A binder for the putative quinol monooxygenase of Streptomyces faces a problem of mixed chemistry. The site considered here is largely helical, and its nonpolar side chains lie among polar ones, including an arginine, a histidine and a glutamine. Covering nonpolar surface is generally favorable, but a polar group that loses its water needs a new partner.

The target sequence is: MIAVLDARPGQEDAFRARIIELVREVRREPGCVTFTAYEARDVPGRFYLYEVYTDAAAFAAHLRTEHVHRFISAIPTLSTGGSSSLVQLDELPIA

The starting binder, a nanobody, is: QVQLVESGGGLVQAGGSLRLSCAASGSEYPFIEMGWYRQAPGKQRELVAAITMGGGIIYADSVKGRFTLSRDNAKNTVYLQMNSLKPEDTAVYYCNVYIFKDYWGQGTQVTVSS

This is the structural model for those sequences.
């Protein structure tokens, strides 16, 4: 799963710091397989989150954590909101 | 106060299509998750489909490939396109949004005749 998030102009450093904290907390979740954040080189303040959870229940639990709620509470101040485009991905089977 | 406005239910013949819409308002925070649940008479309410603010989508197994959920973040609106409807899809469909707690719509009846 890939999500796209944009910082408000002038809030790039603050939002980056919040994303870094989010990554640290999410990686401690027992249902998190991977959670990695990237910042676009050509669009400062645009972040891509690559997320994999063990199953649907793990994802539901992730959304109900206090650290996700804290992150969402910061969004009105730091971000223009979530992207409407998300790419659901299947891993290619590699032998 | 969170408000949910549901539309799009009704009566349709088996094999037909319906599109449900739910517009949410009244939160200063982004809605974390939006989606649809359904409850048939004598059964428990079950998840149909849910989508996060980042666009992550979950479908119930019984509707995969037939139903499509989409979300317009600018309008805080979620849409459920229901294709290839079966009599077993007959239920009251409830809009659900999650922002620190669950909020529920009043429900819209979907009836699929054989």
């Amino acid at each position: 799963m890939i999500a796209v998030l944009d910082a408000r102009p002038g809030q790039e450093d603050a939002f980056r710091a919040r994303i870094i904290e989010l990554v640290r907390e999410v990686r401690r979740e027992p249902g998190c397989v991977t959670f990695t954040a990237y910042e676009a080189r050509d669009v400062p303040g645009r972040f891509y989150l690559y997320e994999v959870y063990t199953d649907a229940a793990a994802f539901a639990a992730h959304l109900r954590t206090e650290h996700v709620h804290r992150f969402i509470s910061a969004i009105p101040t730091l971000s223009t909101g979530g992207s409407s485009s998300l790419v659901q991905l299947d891993e290619l089977p590699i032998a | 106060q969170v408000q949910l406005v549901e539309s799009g239910g009704g009566l349709v013949q088996a094999g037909g299509s319906l599109r449900l819409s739910c517009a949410a308002s009244g939160s200063e925070y982004p809605f974390i998750e939006m989606g649809w649940y359904r409850q048939a008479p004598g059964k428990q309410r079950e998840l149909v489909a849910a989508i996060t603010m980042g666009g992550g989508i979950i479908y119930a197994d019984s509707v995969k490939g037939r139903f499509t959920l989409s979300r317009d973040n600018a309008k805080n609106t979620v849409y459920l396109q229901m294709n290839s409807l079966k009599p077993e899809d007959t239920a009251v469909y409830y809009c659900n949004v999650y922002i620190f707690k669950d909020y529920w719509g009043q429900g819209t009846q979907v009836t699929v005749s054989s």

All structures and effects on binding described here are computed predictions, not laboratory measurements. Residues are numbered sequentially along each chain, without an antibody numbering scheme, and CDR1, CDR2 and CDR3 are the nanobody's binding loops. Each mutant is made from the current lead, the best design so far, and compared with it. At first this is the starting nanobody, which cannot be placed reliably on the target.

The first mutant has a replacement in each loop: I32M in CDR1, T52L in CDR2 and Y98W in CDR3. None of the old residues has an assignable contact. Predicted binding is weaker. The placement stays uncertain, so no structural cause can be given.

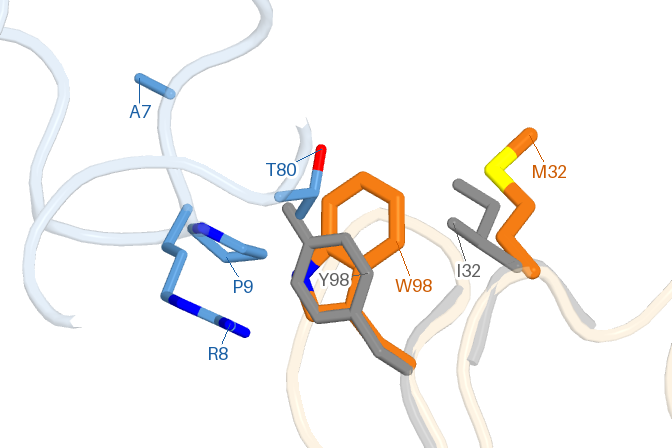
Binder replacements Y98W and I32M are shown with target A7, R8, P9 and T80, with old side chains gray, new ones orange and target residues blue. The close-ups each come from a single predicted structure, whose polar contacts are dashed; the discussion ignores those that don't recur across predictions.

The next mutant combines P30H in CDR1, I57N in CDR2 and Y98D, making all three positions more polar. It scores below the current lead, and no dependable contacts emerge to explain why.

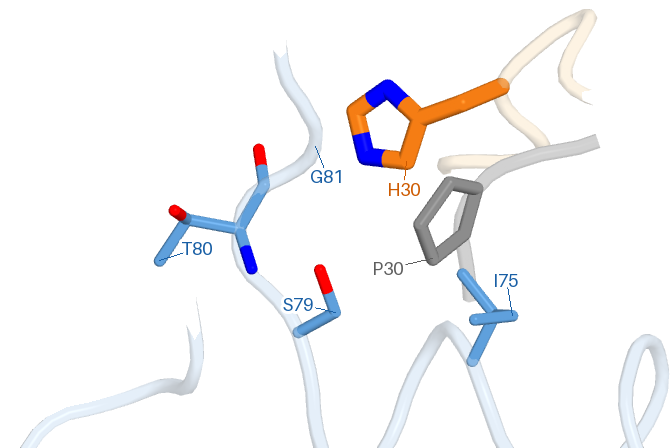
Binder P30H is shown with target I75, S79, T80 and G81.

In CDR1, Y29F removes a hydroxyl and I32L moves a branch point, while D102H removes a negative charge from CDR3. The result is a poorer predicted binder, again without a settled position on the target.

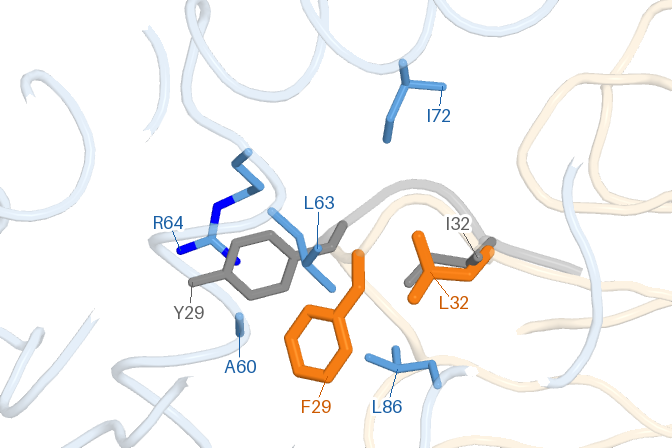
Binder Y29F and I32L are shown with target A60, L63, R64, I72 and L86.

T52L and G54F add nonpolar bulk to CDR2, and Y98E puts an acid in CDR3. This mutant is expected to be a weaker binder. Its orientation is unresolved, and the three effects cannot be separated.

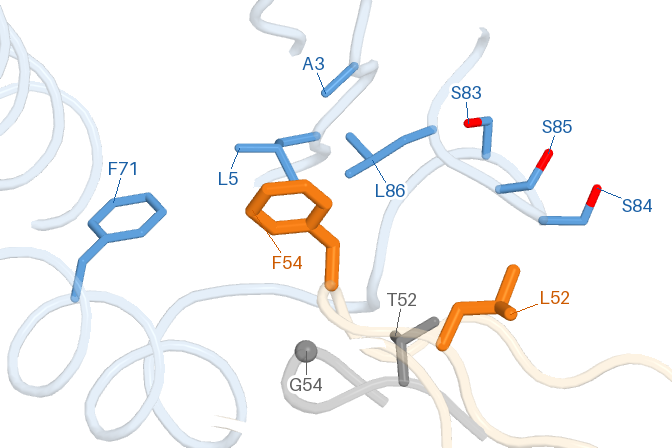
Binder G54F and T52L are shown with target residues including L5, F71 and L86.

G54E alone exchanges a flexible glycine for a charged residue. Predicted binding is weaker. The loop may need glycine's freedom or small size, but there is no trustworthy complex to check this against.

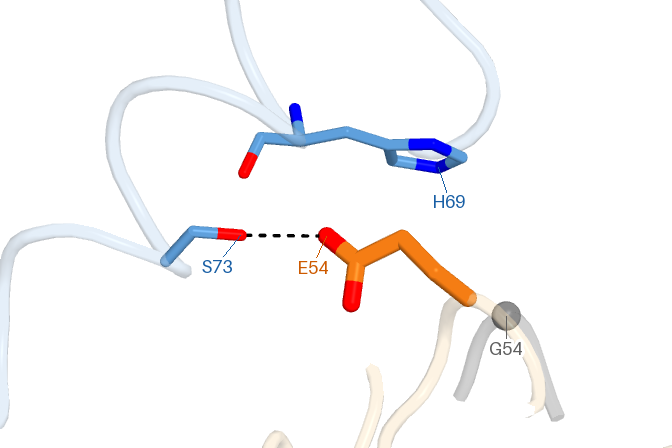
Binder G54E is shown with target H69 and S73.

Two conservative CDR1 replacements follow: Y29F, and E33D, which shortens an acidic side chain by one carbon. The pair scores below the current lead, with the binding geometry still undefined.

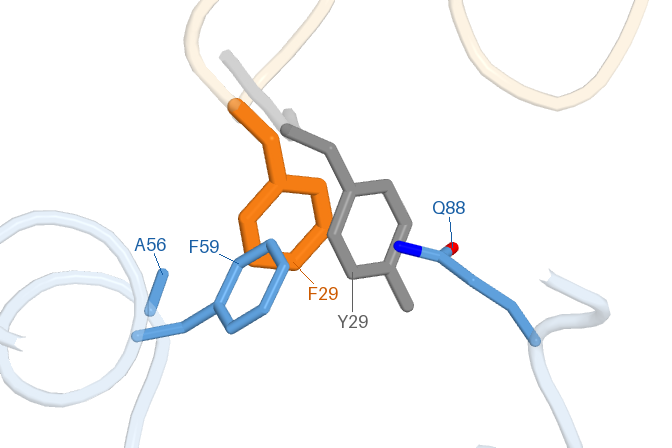
Binder Y29F is shown with target A56, F59 and Q88.

Y29T trades the aromatic ring for a small, branched alcohol. Predicted binding is about the same and the placement remains doubtful, so the starting nanobody is still the current lead.

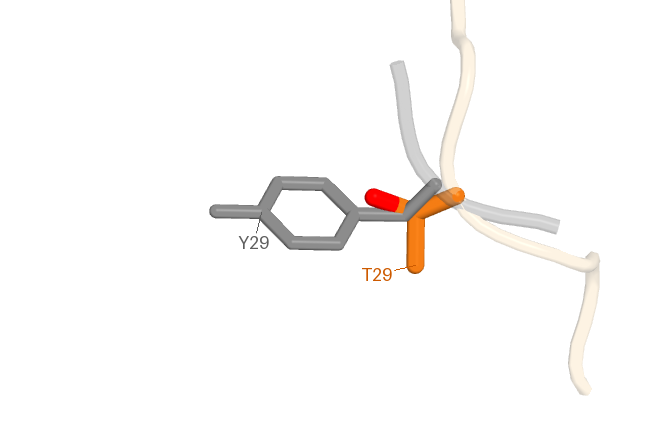
Binder Y29T is shown with no target residue near enough to draw.

T52L now appears alone, replacing a polar threonine that has no assignable partner. The mutant is a better predicted binder and becomes the current lead. It also has a credible position on the target, with L52 resting against target F59 and A60. Leucine probably covers this nonpolar patch better than the shorter threonine can. Both earlier mutants containing T52L also changed binder Y98 and another residue, and those companions apparently masked its benefit.

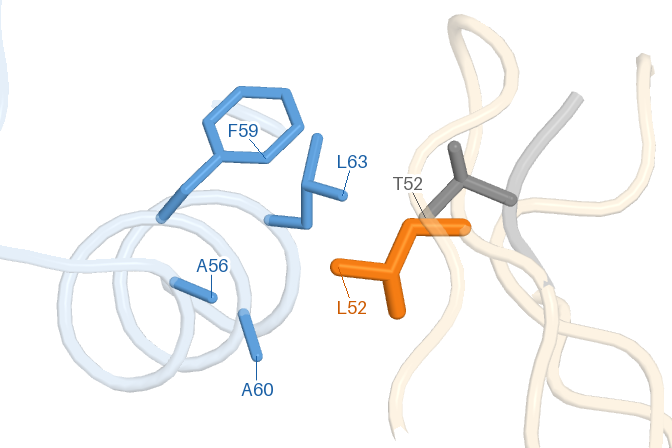
Binder T52L is shown with target A56, F59, A60 and L63.

On this background come Y29S, G54R and, in CDR3, F100S. Binder Y29 lies against target I72, S73 and P76, G54 grazes target L86 and Q88, and F100 covers target H69, I72 and S73. Predicted binding is far weaker, and the defined placement is lost. Removing two rings from one stretch of helix is a plausible cause, although the large arginine may also fit badly.

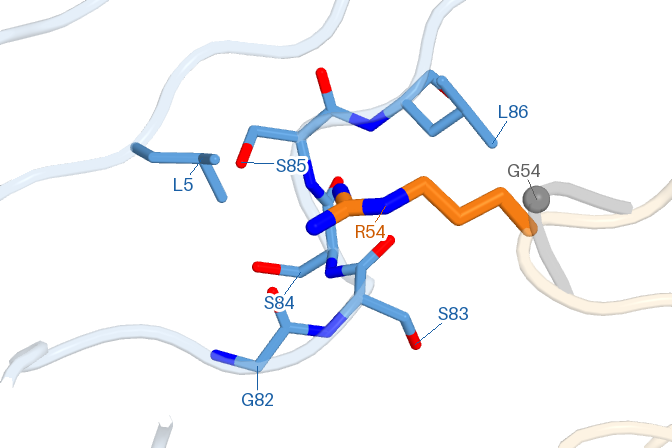
Binder G54R is overlaid on the earlier complex, near target L5 and G82 through L86.

The next mutant pairs I32L with G56S in CDR2. Binder I32 sits against target L63 and I72, whereas G56 has no consistent partner. Predicted binding is far stronger, and both replacements pass into the current lead. S56 forms a hydrogen bond to target Q88, while L32 only brushes target L63 and H69. Nearby, binder L52 gains contact with target A56, and binder M53 shifts from target L63 to L86. The gain may come from the hydrogen bond or a resettling of CDR2, but neither replacement can be credited alone.

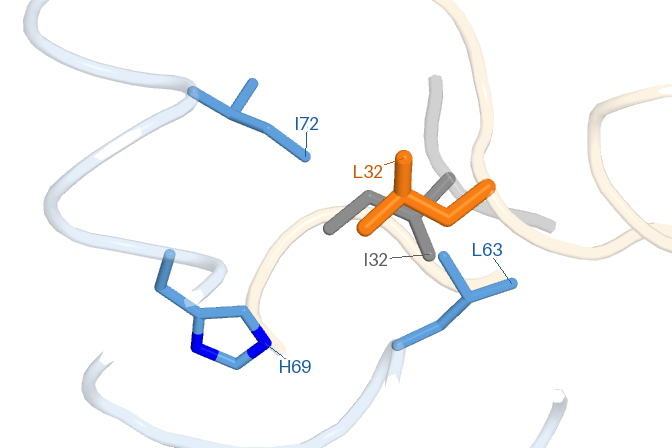
Binder I32L is shown with target L63, H69 and I72.

Y98N shrinks a tyrosine that lies against target R64 and H69 and forms a hydrogen bond to the histidine. The mutant scores far below the current lead and can no longer be placed with confidence. Asparagine can form hydrogen bonds too, but it probably lacks the reach and broad surface that the ring supplies.

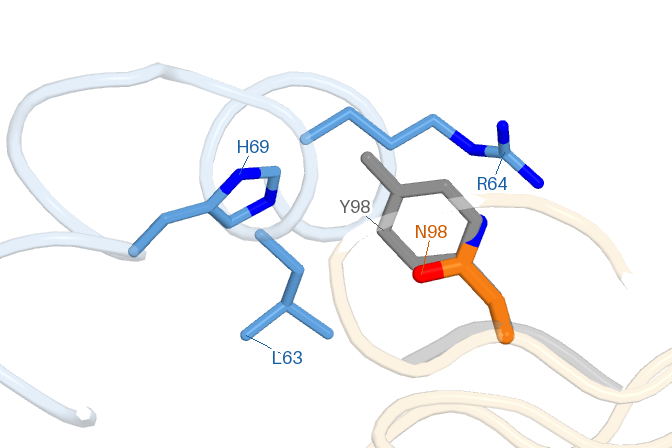
Binder Y98N is overlaid on the earlier complex, near target L63, R64 and H69.

D102Y puts an aromatic residue in place of the aspartate that forms a salt bridge with target R64. This is a much poorer predicted binder, with no reliable complex. The likely reason is that neutral tyrosine cannot balance the arginine's charge, and its bulk may add to the cost.

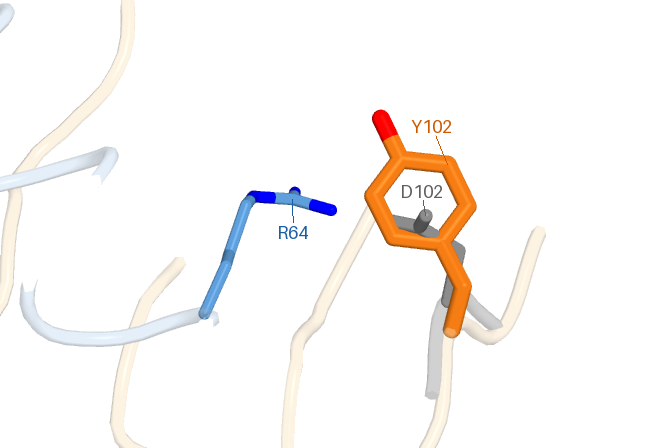
Binder D102Y is overlaid on the earlier complex, near target R64.

L52E and D102N together alter the leucine touching target A56, F59 and A60 and the aspartate paired with target R64. Predicted binding is far weaker, and the orientation becomes uncertain. Glutamate would bring a charge onto a nonpolar patch, while asparagine keeps aspartate's shape but gives up the salt bridge. Either could account for the loss.

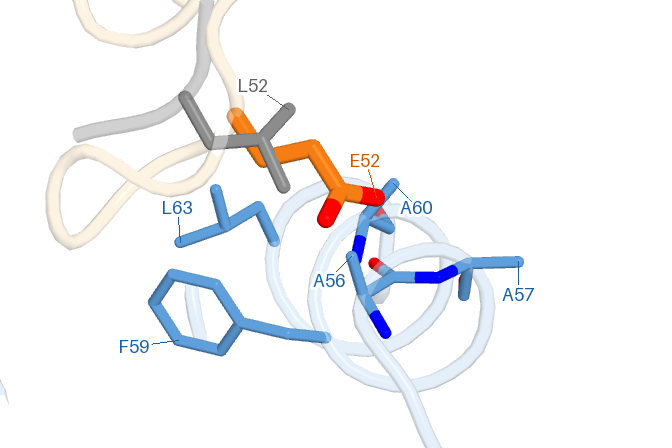
Binder L52E is overlaid on the earlier complex, near target A56, A57, F59, A60 and L63.

Another mutant carries Y29S, P30L and Y98D. Binder Y29 contacts target I72, S73 and P76, P30 has no regular partner, and Y98 engages target R64 and H69. It is expected to be a much weaker binder, and no dependable placement survives. The result agrees with Y98N, although the CDR1 replacements may contribute. An acid near the target arginine is evidently not sufficient for predicted binding.

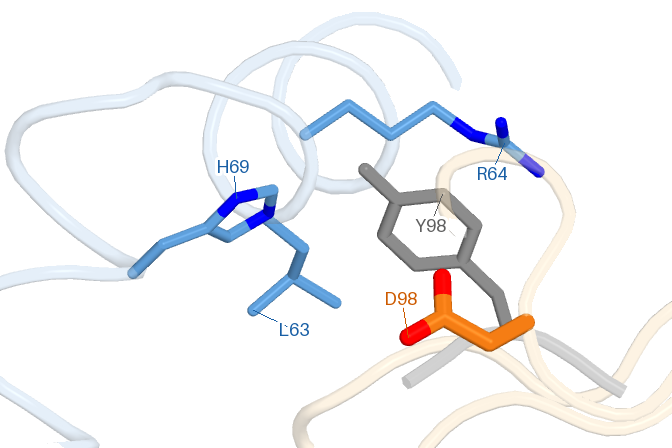
Binder Y98D is overlaid on the earlier complex, near target L63, R64 and H69.

P30G and E33Q are next combined with K101E in CDR3. Of the old residues, only E33 has a persistent contact, a salt bridge with target R64. The mutant scores above the current lead and takes its place. Q33 holds the same arginine through a hydrogen bond, G30 and E101 make no lasting contact, and binder M53 regains target L63. A neutral partner may suffice because binder D102 already offers the arginine a charge. Changes in loop flexibility or overall charge could also be responsible, and the contacts do not decide among these explanations.

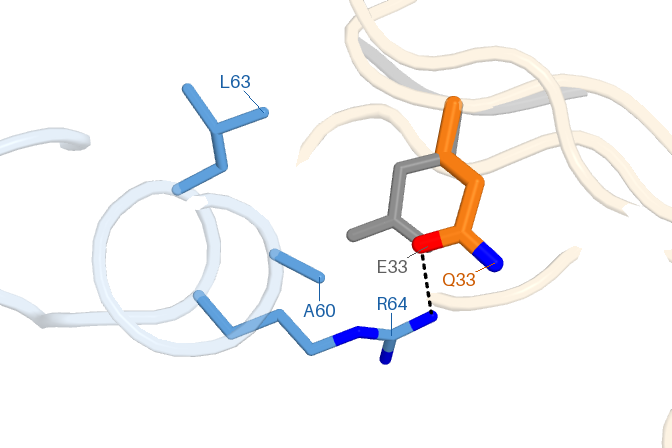
Binder E33Q is shown with target A60, L63 and R64.

L52F enlarges the leucine that now rests on target F59 and A60. Predicted binding is weaker. Phenylalanine touches the same residues, so the contacts alone do not explain the drop. Its flat, rigid ring may simply fit the patch less well.

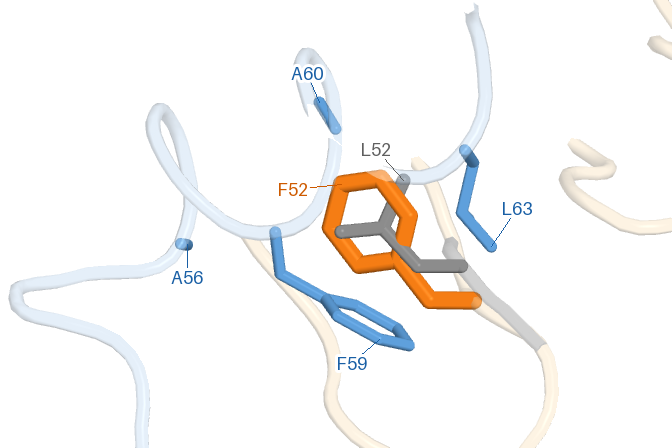
Binder L52F is shown with target A56, F59, A60 and L63.

Y29S by itself removes the ring lying along target I72, S73 and P76. The mutant is a poorer predicted binder. Serine makes only a glancing contact with target S83, which suggests that it is too small to cover this part of the helix. Y29T made little difference earlier, but in a nanobody with no defined interface to lose.

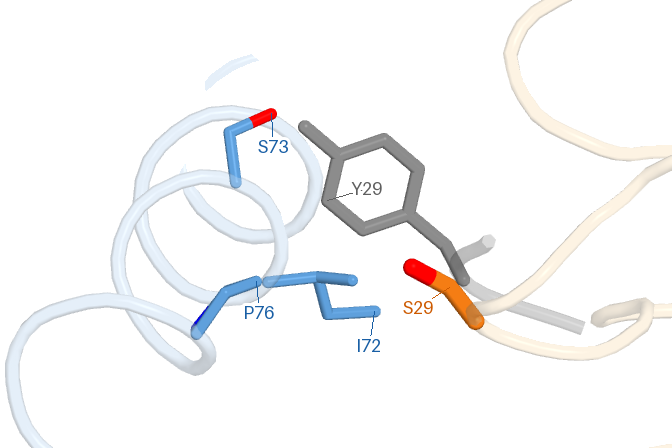
Binder Y29S is shown with target I72, S73 and P76.

The best design overall therefore carries P30G, I32L, E33Q, T52L, G56S and K101E. Its predicted binding is far stronger than that of the starting nanobody, and its interface is modelled with confidence.

Its sequence is: QVQLVESGGGLVQAGGSLRLSCAASGSEYGFLQMGWYRQAPGKQRELVAAILMGGSIIYADSVKGRFTLSRDNAKNTVYLQMNSLKPEDTAVYYCNVYIFEDYWGQGTQVTVSS

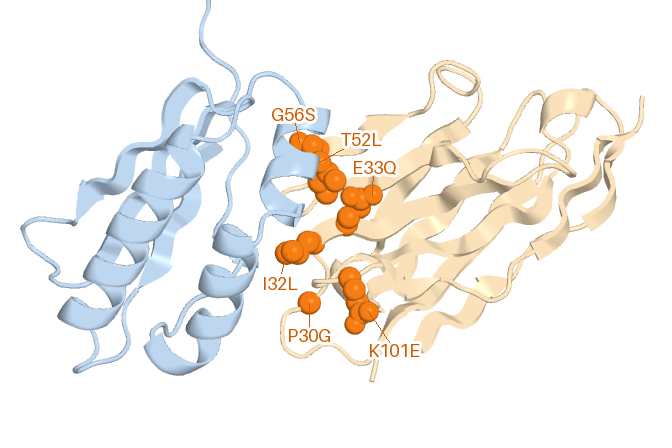
The whole final complex is shown with the target pale blue, the binder pale orange and side chains that differ from the start as orange spheres.

Against this target, the predictions favor a binder that covers the nonpolar surface with side chains of suitable shape. Leucine at binder position 52 suits target F59 and A60 better than threonine or phenylalanine does. Around it, binder M53 meets target F59, L63, S83 and L86, binder I58 meets target A56, and binder L32 meets target L63 and I72, although none of these three is tested alone. Aromatic residues complete the cover: binder Y29 on target I72, S73 and P76, binder F100 on target H69 and I72, and binder Y98 on target R64 and H69, with a hydrogen bond to the histidine.

The predictions also favor partners for the target's polar groups. Target R64 takes a negative charge from binder D102 and a hydrogen bond from binder Q33. In the final model, target Q88 forms its hydrogen bond with the backbone of binder G54, in place of the earlier one with S56. The changes to avoid, on this computed evidence, are small polar residues in place of the binder's interface tyrosines, loss of the acid at position 102, and an aromatic ring or, less certainly, a charge at position 52.